# Swapping side chains on a nanobody against a DUF5615 protein

The target is a DUF5615 domain-containing protein from unclassified Chloroflexota.

Target sequence, possibly a single domain: MKLVLDEHYSYRIAEQLRGRGYDVVAVVEQSKRRELRDDVLFEWAQREGRVLLTENVKDFMPLHHVRVARSEQHCGLLLTSSSRFPRSRSGIGKLADAIAAFLEAHAYDDSVKGGVVWL

Starting nanobody, numbered sequentially rather than by an antibody scheme: EVQLVESGGGQVETGGSLRLSCQASGSIFSIINMAWFRQRPGKEREFVATIMVIDDETTYGSSVKGRFTISRDNAKSTVYLQMNSLKPEDTAVYYCYADMFSGSSWGQGTQVTVSS

The two are predicted to dock like this:
Amino acid sequence: MKLVLDEHYSYRIAEQLRGRGYDVVAVVEQSKRRELRDDVLFEWAQREGRVLLTENVKDFMPLHHVRVARSEQHCGLLLTSSSRFPRSRSGIGKLADAIAAFLEAHAYDDSVKGGVVWL
Amino acid sequence: EVQLVESGGGQVETGGSLRLSCQASGSIFSIINMAWFRQRPGKEREFVATIMVIDDETTYGSSVKGRFTISRDNAKSTVYLQMNSLKPEDTAVYYCYADMFSGSSWGQGTQVTVSS
Repeated sequence: MKLVLDEHYSYRIAEQLRGRGYDVVAVVEQSKRRELRDDVLFEWAQREGRVLLTENVKDFMPLHHVRVARSEQHCGLLLTSSSRFPRSRSGIGKLADAIAAFLEAHAYDDSVKGGVVWL
Repeated sequence: EVQLVESGGGQVETGGSLRLSCQASGSIFSIINMAWFRQRPGKEREFVATIMVIDDETTYGSSVKGRFTISRDNAKSTVYLQMNSLKPEDTAVYYCYADMFSGSSWGQGTQVTVSS
């Protein structure tokens, strides 16, 4: 499973996970100019074959539902919240561990493809 | 697996109201969100509304925002769509939908007809 973290997440989380052998990138690593609309980011994630991790439920659930309405696949949407996994310095390790556990639990499972899952 | 059964469809006059119901059964604790879609005559299926199970956060399609309300009954595993200020262009087959931890499920649909 390949994952991309939206622009709210530090590249350090992606670096830590890559050091542990996971295929994770952060959007902030892919562009020096960071005014990607949510639809553009979602399409980019599909072209890269990556599940998109975001806490922005209101903006990404409609994009998921547009594909559902059209019977179109996507690589998957992984939802999280800062209340459970803070983006603070003290929370980064906890978030990285949760992502790693998720990737391990879904290593042999296609259920994320085309779907929505909570971290 | 989750099974979804819609009810509450029918015929109503312009400006009227209808309430659709969708009852979920089976592995209902695996449900992440429940949603309504519709397919108008000669049109592609389109998103109407969704409600997230974890916090009841709701999202609406632009054509129905302010007129339709999605809600959930915790005790009955049931989702509702309250449709107010109905217009002839709201005539469609309405489908219930659920995302689960593993896969998704569709209801068979219920017809809503809004007469002039």

All structures and binding outcomes here were computed, and none was measured.

## Step 1: I54V+D99N

In the starting design, our baseline, the nanobody's I54 (CDR2) rested against target W118, and D99 (CDR3) hydrogen-bonded to target H64.

Predicted binding was far weaker, with no reliable pose to inspect. Valine has less reach than isoleucine, and asparagine lacks aspartate's charge, so either swap could have loosened a useful contact.

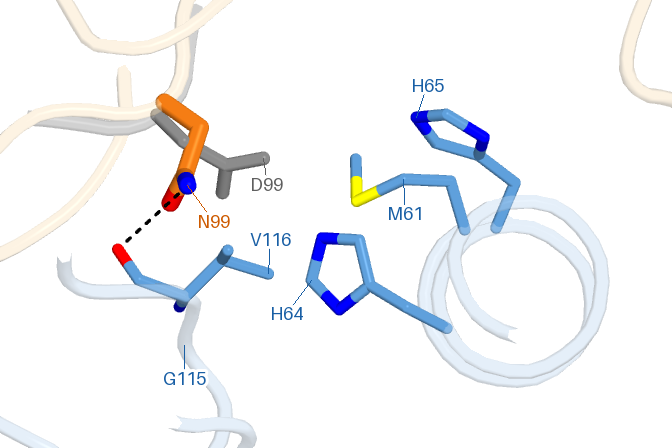
D99N near target H64 and H65, with the old side chain gray, the new one orange and target residues blue. Here and below, any dashes link polar atoms that lie close in one sampled model; the text follows the consensus of the predictions, so the two can differ.

## Step 2: I31L+N33G

Both swaps fell in CDR1. I31 had no consistent contact with the target, while N33 grazed target M61 and H65.

The variant ranked lower. Neither new residue held a contact. Binder I32 picked up target W118 and binder Y97 picked up target H65, but framework R45 lost its hydrogen bond to target S71. Glycine's flexibility may have shifted the loop, though the leucine could also have been responsible.

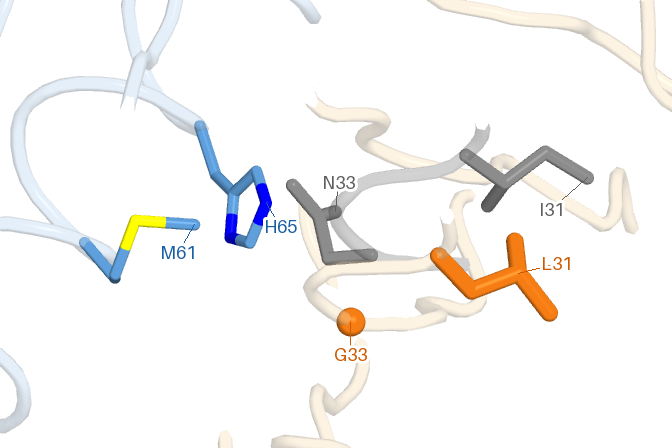
N33G and I31L, with target M61 and H65.

## Step 3: I31L+F101Q

The swap at the noncontacting I31 was now paired with one in CDR3, where F101 brushed target V117.

Predicted binding weakened. Q101 hydrogen-bonded to target H106 and packed against it and V117, while L31 made no lasting contact. Meanwhile, binder M52, E57 and T59 lost their packing with target V57, K58 and P62, respectively. Those CDR2 losses may have outweighed the new bond, but which swap caused them was unclear.

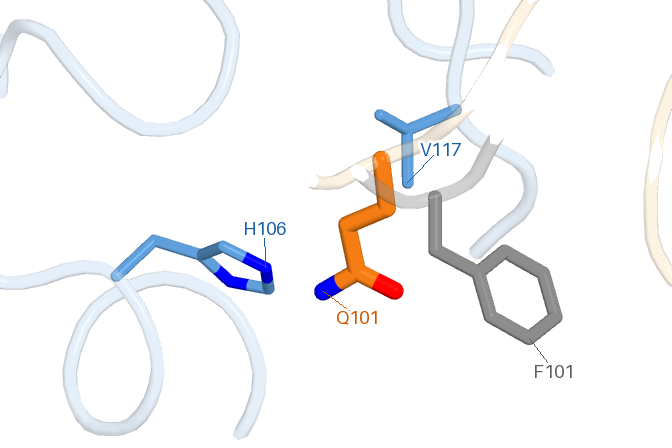
F101Q beside target H106 and V117.

## Step 4: I32L+T50L

I32 in CDR1 lay against target V116, and T50 in CDR2 against target H65.

This pair ranked far below the baseline, and its placement was uncertain. Leucine is bulkier than threonine and has no hydroxyl, so it may have crowded the histidine. At position 32, it could also have fitted V116 less well than isoleucine, which branches closer to the backbone.

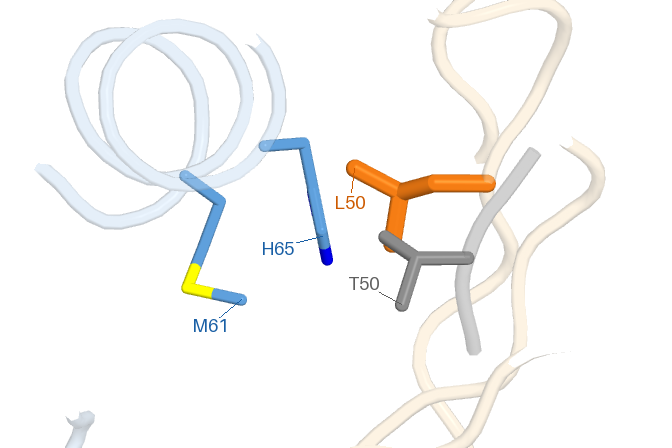
T50L near target M61 and H65.

## Step 5: E57D+Y97E

The nanobody's E57 (CDR2) packed against target K58, and Y97 (CDR3) against target V68.

Predicted binding fell sharply, leaving no dependable pose. Replacing an aromatic ring with a charge beside a hydrophobic valine was plausibly costly, although the shorter acid at position 57 may have contributed.

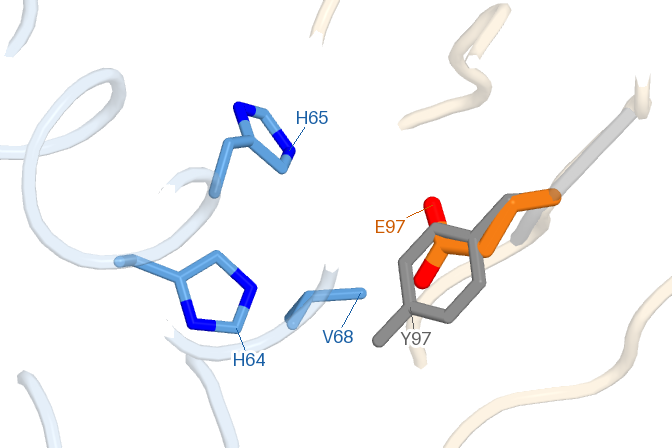
Y97E overlaid on the earlier design's pose, with target H64, H65 and V68.

## Step 6: M100L+S102G

These CDR3 residues made only light contact, M100 with target V116 and S102 with target S111.

The design ranked higher, and both swaps entered the baseline. L100 and G102 skimmed the same target residues as before, so the contacts did not explain the gain. Glycine may have let the loop turn more comfortably, or leucine may have steadied it.

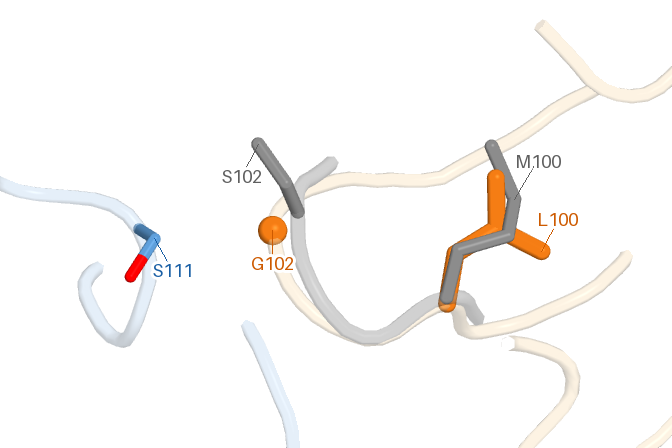
S102G and M100L, with target S111.

## Step 7: E57Q+D99V

In the updated baseline, binder E57 only grazed target K58. Binder D99 both packed against target H64 and hydrogen-bonded to it.

Predicted binding was much weaker, and no trustworthy pose emerged. Each swap removed a negative charge, and valine's side chain cannot hydrogen-bond at all. Together with step 1, this cast suspicion on losing D99, without isolating it.

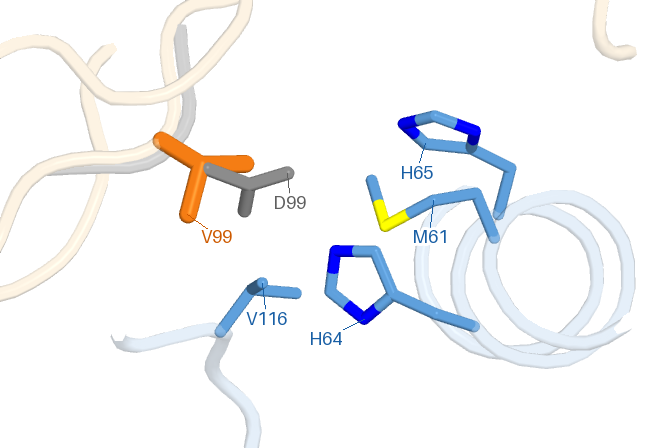
D99V overlaid on the earlier design's pose, near target M61, H64, H65 and V116.

## Step 8: N33L+I54W

By now, the nanobody's N33 formed a hydrogen bond with target H65, while I54 still leaned on target W118.

The ranking dropped steeply, and the complex could not be modelled with confidence. Both replacements were bulkier, so crowding was a reasonable suspect. Leucine may have been too large beside H65, or tryptophan too large for the space next to W118.

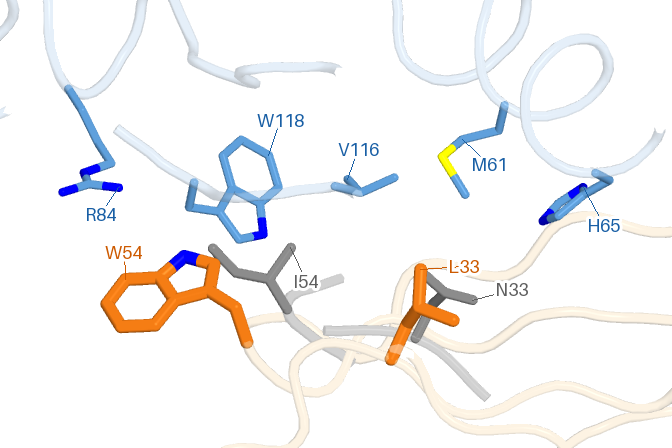
N33L and I54W among target M61, H65, V116 and W118.

## Step 9: N33F+Y97M

These swaps replaced binder N33, the hydrogen-bond partner of target H65, and binder Y97, which covered target V68.

The result was far weaker predicted binding, without a credible pose. A phenyl ring may not have fitted at position 33. Methionine kept position 97 hydrophobic but gave up tyrosine's flat, rigid surface.

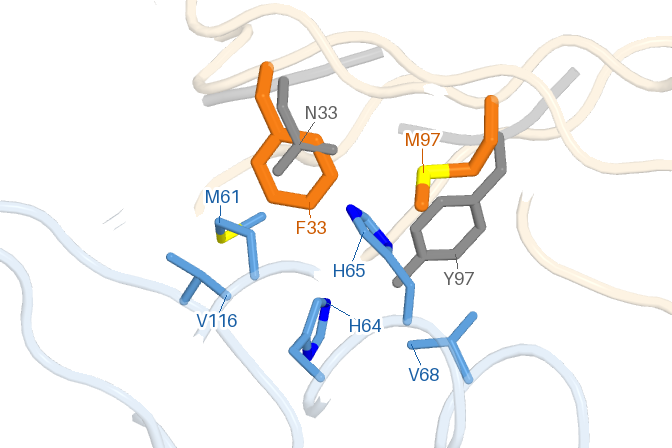
N33F and Y97M, with target M61, H64, H65 and V68.

## Step 10: I54V+Y97I

Two of the nanobody's packing residues became smaller: I54, against target W118, and Y97, against target V68.

This variant ranked much lower and had no well-defined pose. Both new side chains were hydrophobic, suggesting that reach or shape also mattered at one or both sites.

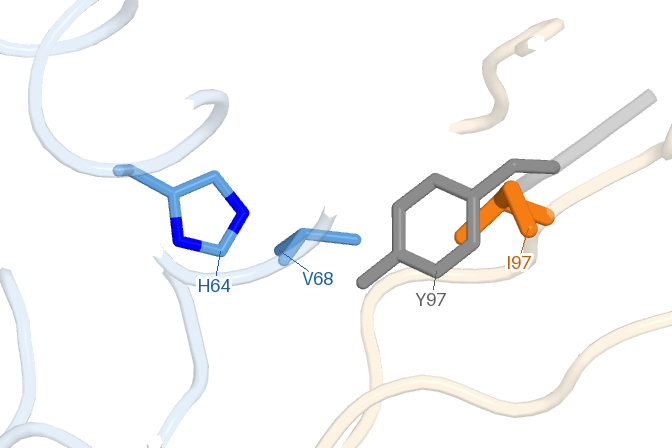
Y97I beside target H64 and V68.

## Step 11: N33A+E57T

Binder N33 was still hydrogen-bonded to target H65, and binder E57 was in marginal contact with target K58.

Predicted binding grew stronger, making this the baseline. A33 lightly touched target M61, and T57 packed against K58. Binder T50 gained a hydrogen bond to H65, while binder D99 lost its packing on target H64.

Alanine may have made room for T50 to take over the bond without making the loop as flexible as glycine would. Threonine may also have suited the hydrocarbon stem of K58. Evidently the design could do without both N33's bond and E57's charge.

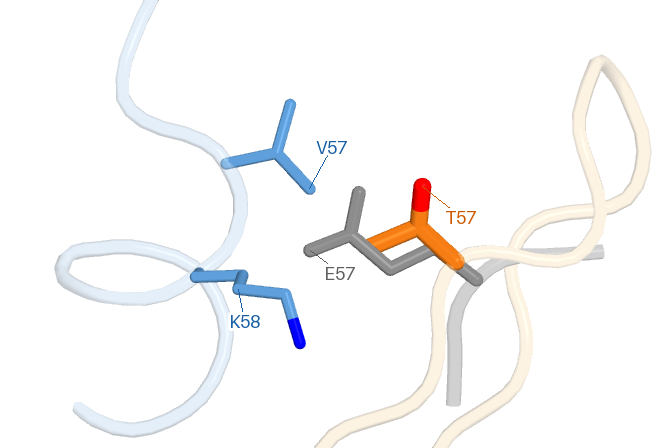
E57T next to target V57 and K58.

## Step 12: A35L+T57P

A35 in CDR1 just reached target H65, and the binder's newly installed T57 sat against target K58.

The pair fell far down the ranking, with no convincing pose. Leucine may have overfilled the space by H65. Proline, which restricts the backbone and removes its amide hydrogen, could equally have distorted CDR2.

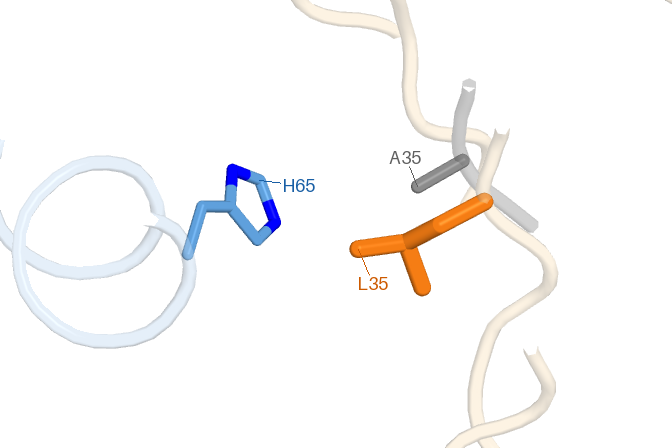
A35L beside target H65.

## Step 13: I32F+A33L

Two CDR1 neighbours grew larger. I32 had packed against target V116, and A33 had brushed target M61.

Predicted binding was far weaker, and the pose was unresolved. Every variant with a bulky residue at position 33 had now fared badly, consistent with a tight space, though the ring at position 32 could have clashed too.

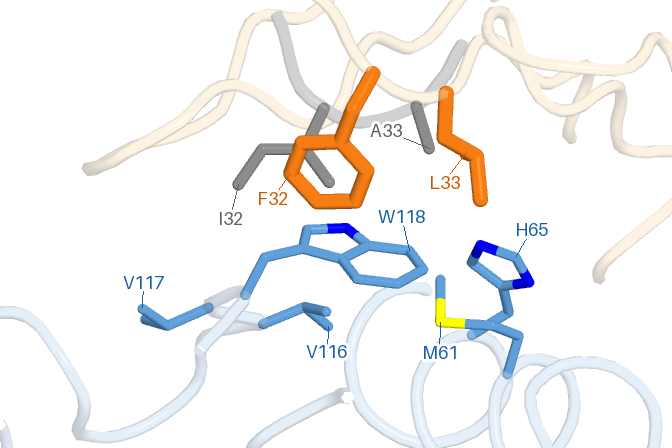
I32F and A33L near target M61, H65, V116 and W118.

## Step 14: A35S+F101Q

Binder A35 lay at the edge of contact with target H65, while binder F101 now packed against target V117.

This design ranked above the baseline and replaced it. S35 hydrogen-bonded to H65. Q101 packed against target V117 and W118 and hydrogen-bonded to the W118 backbone. Binder T50 lost its bond to H65, and binder T57 its packing on target K58.

Glutamine's amide suits a strand's exposed backbone, which may explain some of the gain. In step 3, the same swap had reached toward target H106 instead, so its value probably depended on the surrounding sequence.

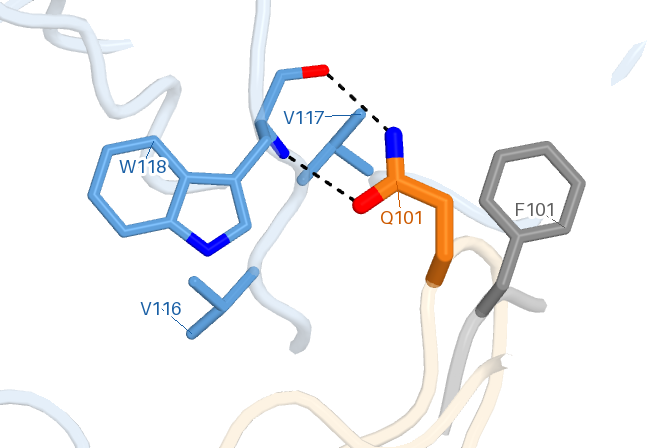
F101Q along target V116, V117 and W118.

## Step 15: M52I+D99Y

M52 in CDR2 packed against target V57 and M61. Binder D99 now hydrogen-bonded to both target H64 and H65.

Predicted binding dropped heavily, and no reliable pose remained. Tyrosine could hardly reproduce a compact carboxylate's bonds with the histidines, and branched isoleucine may have fitted less well than flexible methionine.

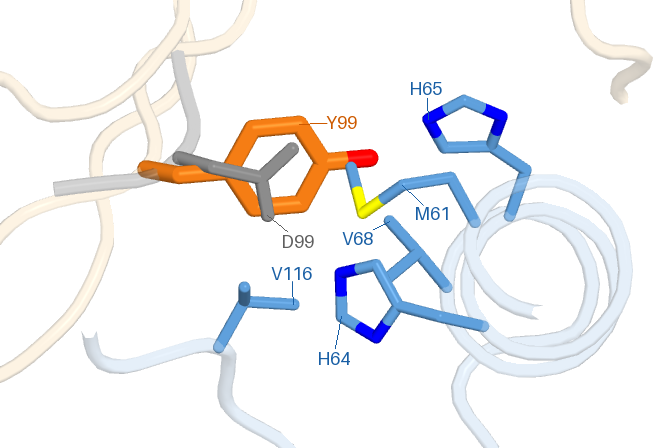
D99Y near target H64, H65 and V68.

## Step 16: M52F+G102Q

Binder M52 rested on target V57 and M61, while binder G102 skimmed target S111, V116 and V117.

The variant ranked far lower. F52 kept methionine's partners and added target L79, Q102 packed against S111, and binder T50 regained its bond to target H65. However, binder R45 lost its hydrogen bonds to target S71 and the A69 backbone, and binder Q101 lost its bond to the target's W118 backbone. Extra bulk at either site may have nudged the nanobody out of position.

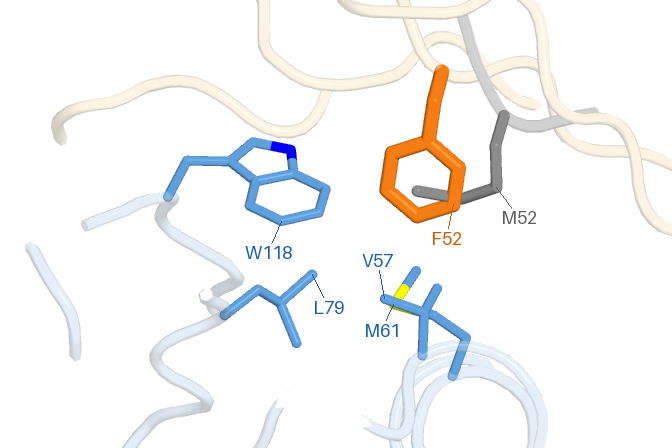
M52F among target V57, M61, L79 and W118.

## Step 17: M34V+S35A

In CDR1, M34 had no persistent target contact, and S35 hydrogen-bonded to target H65.

Predicted binding was essentially unchanged, so the baseline stayed. V34 made no steady contact either, and the restored A35 packed against H65. Serine's bond therefore seemed dispensable. That hinted at a larger role for Q101 in step 14, although M34V could have masked a loss.

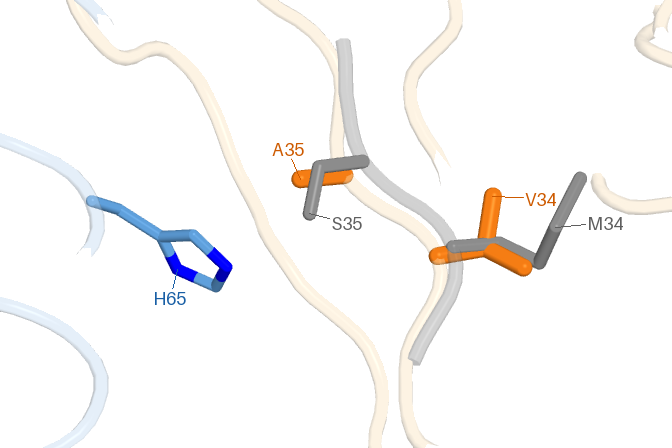
S35A and M34V, with target H65.

## The final design

The best design came from step 14 and carried N33A+A35S+E57T+M100L+F101Q+S102G. It ranked far above the starting nanobody and had a confidently predicted interface.

Final sequence: EVQLVESGGGQVETGGSLRLSCQASGSIFSIIAMSWFRQRPGKEREFVATIMVIDDTTTYGSSVKGRFTISRDNAKSTVYLQMNSLKPEDTAVYYCYADLQGGSSWGQGTQVTVSS

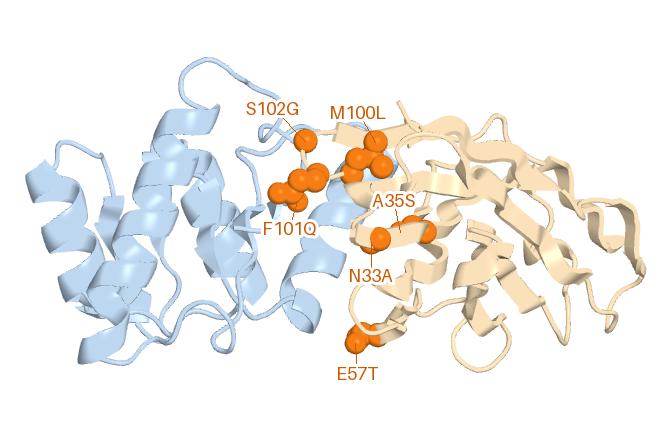
The final complex, with the target pale blue, the binder pale orange and side chains that differ from the start as orange spheres.

## What this target wants from a binder

The predictions favored a binder that covered both the target's helical surface from V57 to A69 and its strand from V116 to W118. Because swaps came in pairs, the preferences at single positions remain inferences.

On the helical surface, the favored design placed a compact acid, D99, against target H64 and H65, with binder S35, F47 and T50 also surrounding H65. The binder's aromatic F37, Y97 and W106 covered target V68, and its flexible M52 lay on target V57 and M61. Binder R45 hydrogen-bonded to target S71 and the backbone of V68 and A69. The framework residues were never varied, so their support comes from contacts alone.

Along the strand, the predictions favored isoleucines at binder positions 32 and 54 for packing, and a glutamine at 101 when it could reach the target's W118 backbone. They also favored small residues on the binder: alanine at 33, serine or alanine at 35 and glycine at 102. T57 and L100 arrived in higher-ranking pairs but held no firm contact in the final model.

Predicted binding suffered in every variant that replaced binder I32, M52, I54, Y97 or D99, added bulk at 33 or 50, or put leucine at 35 with proline at 57. Those are the changes to avoid, along with any that gain a local contact while pulling the rest of the interface away.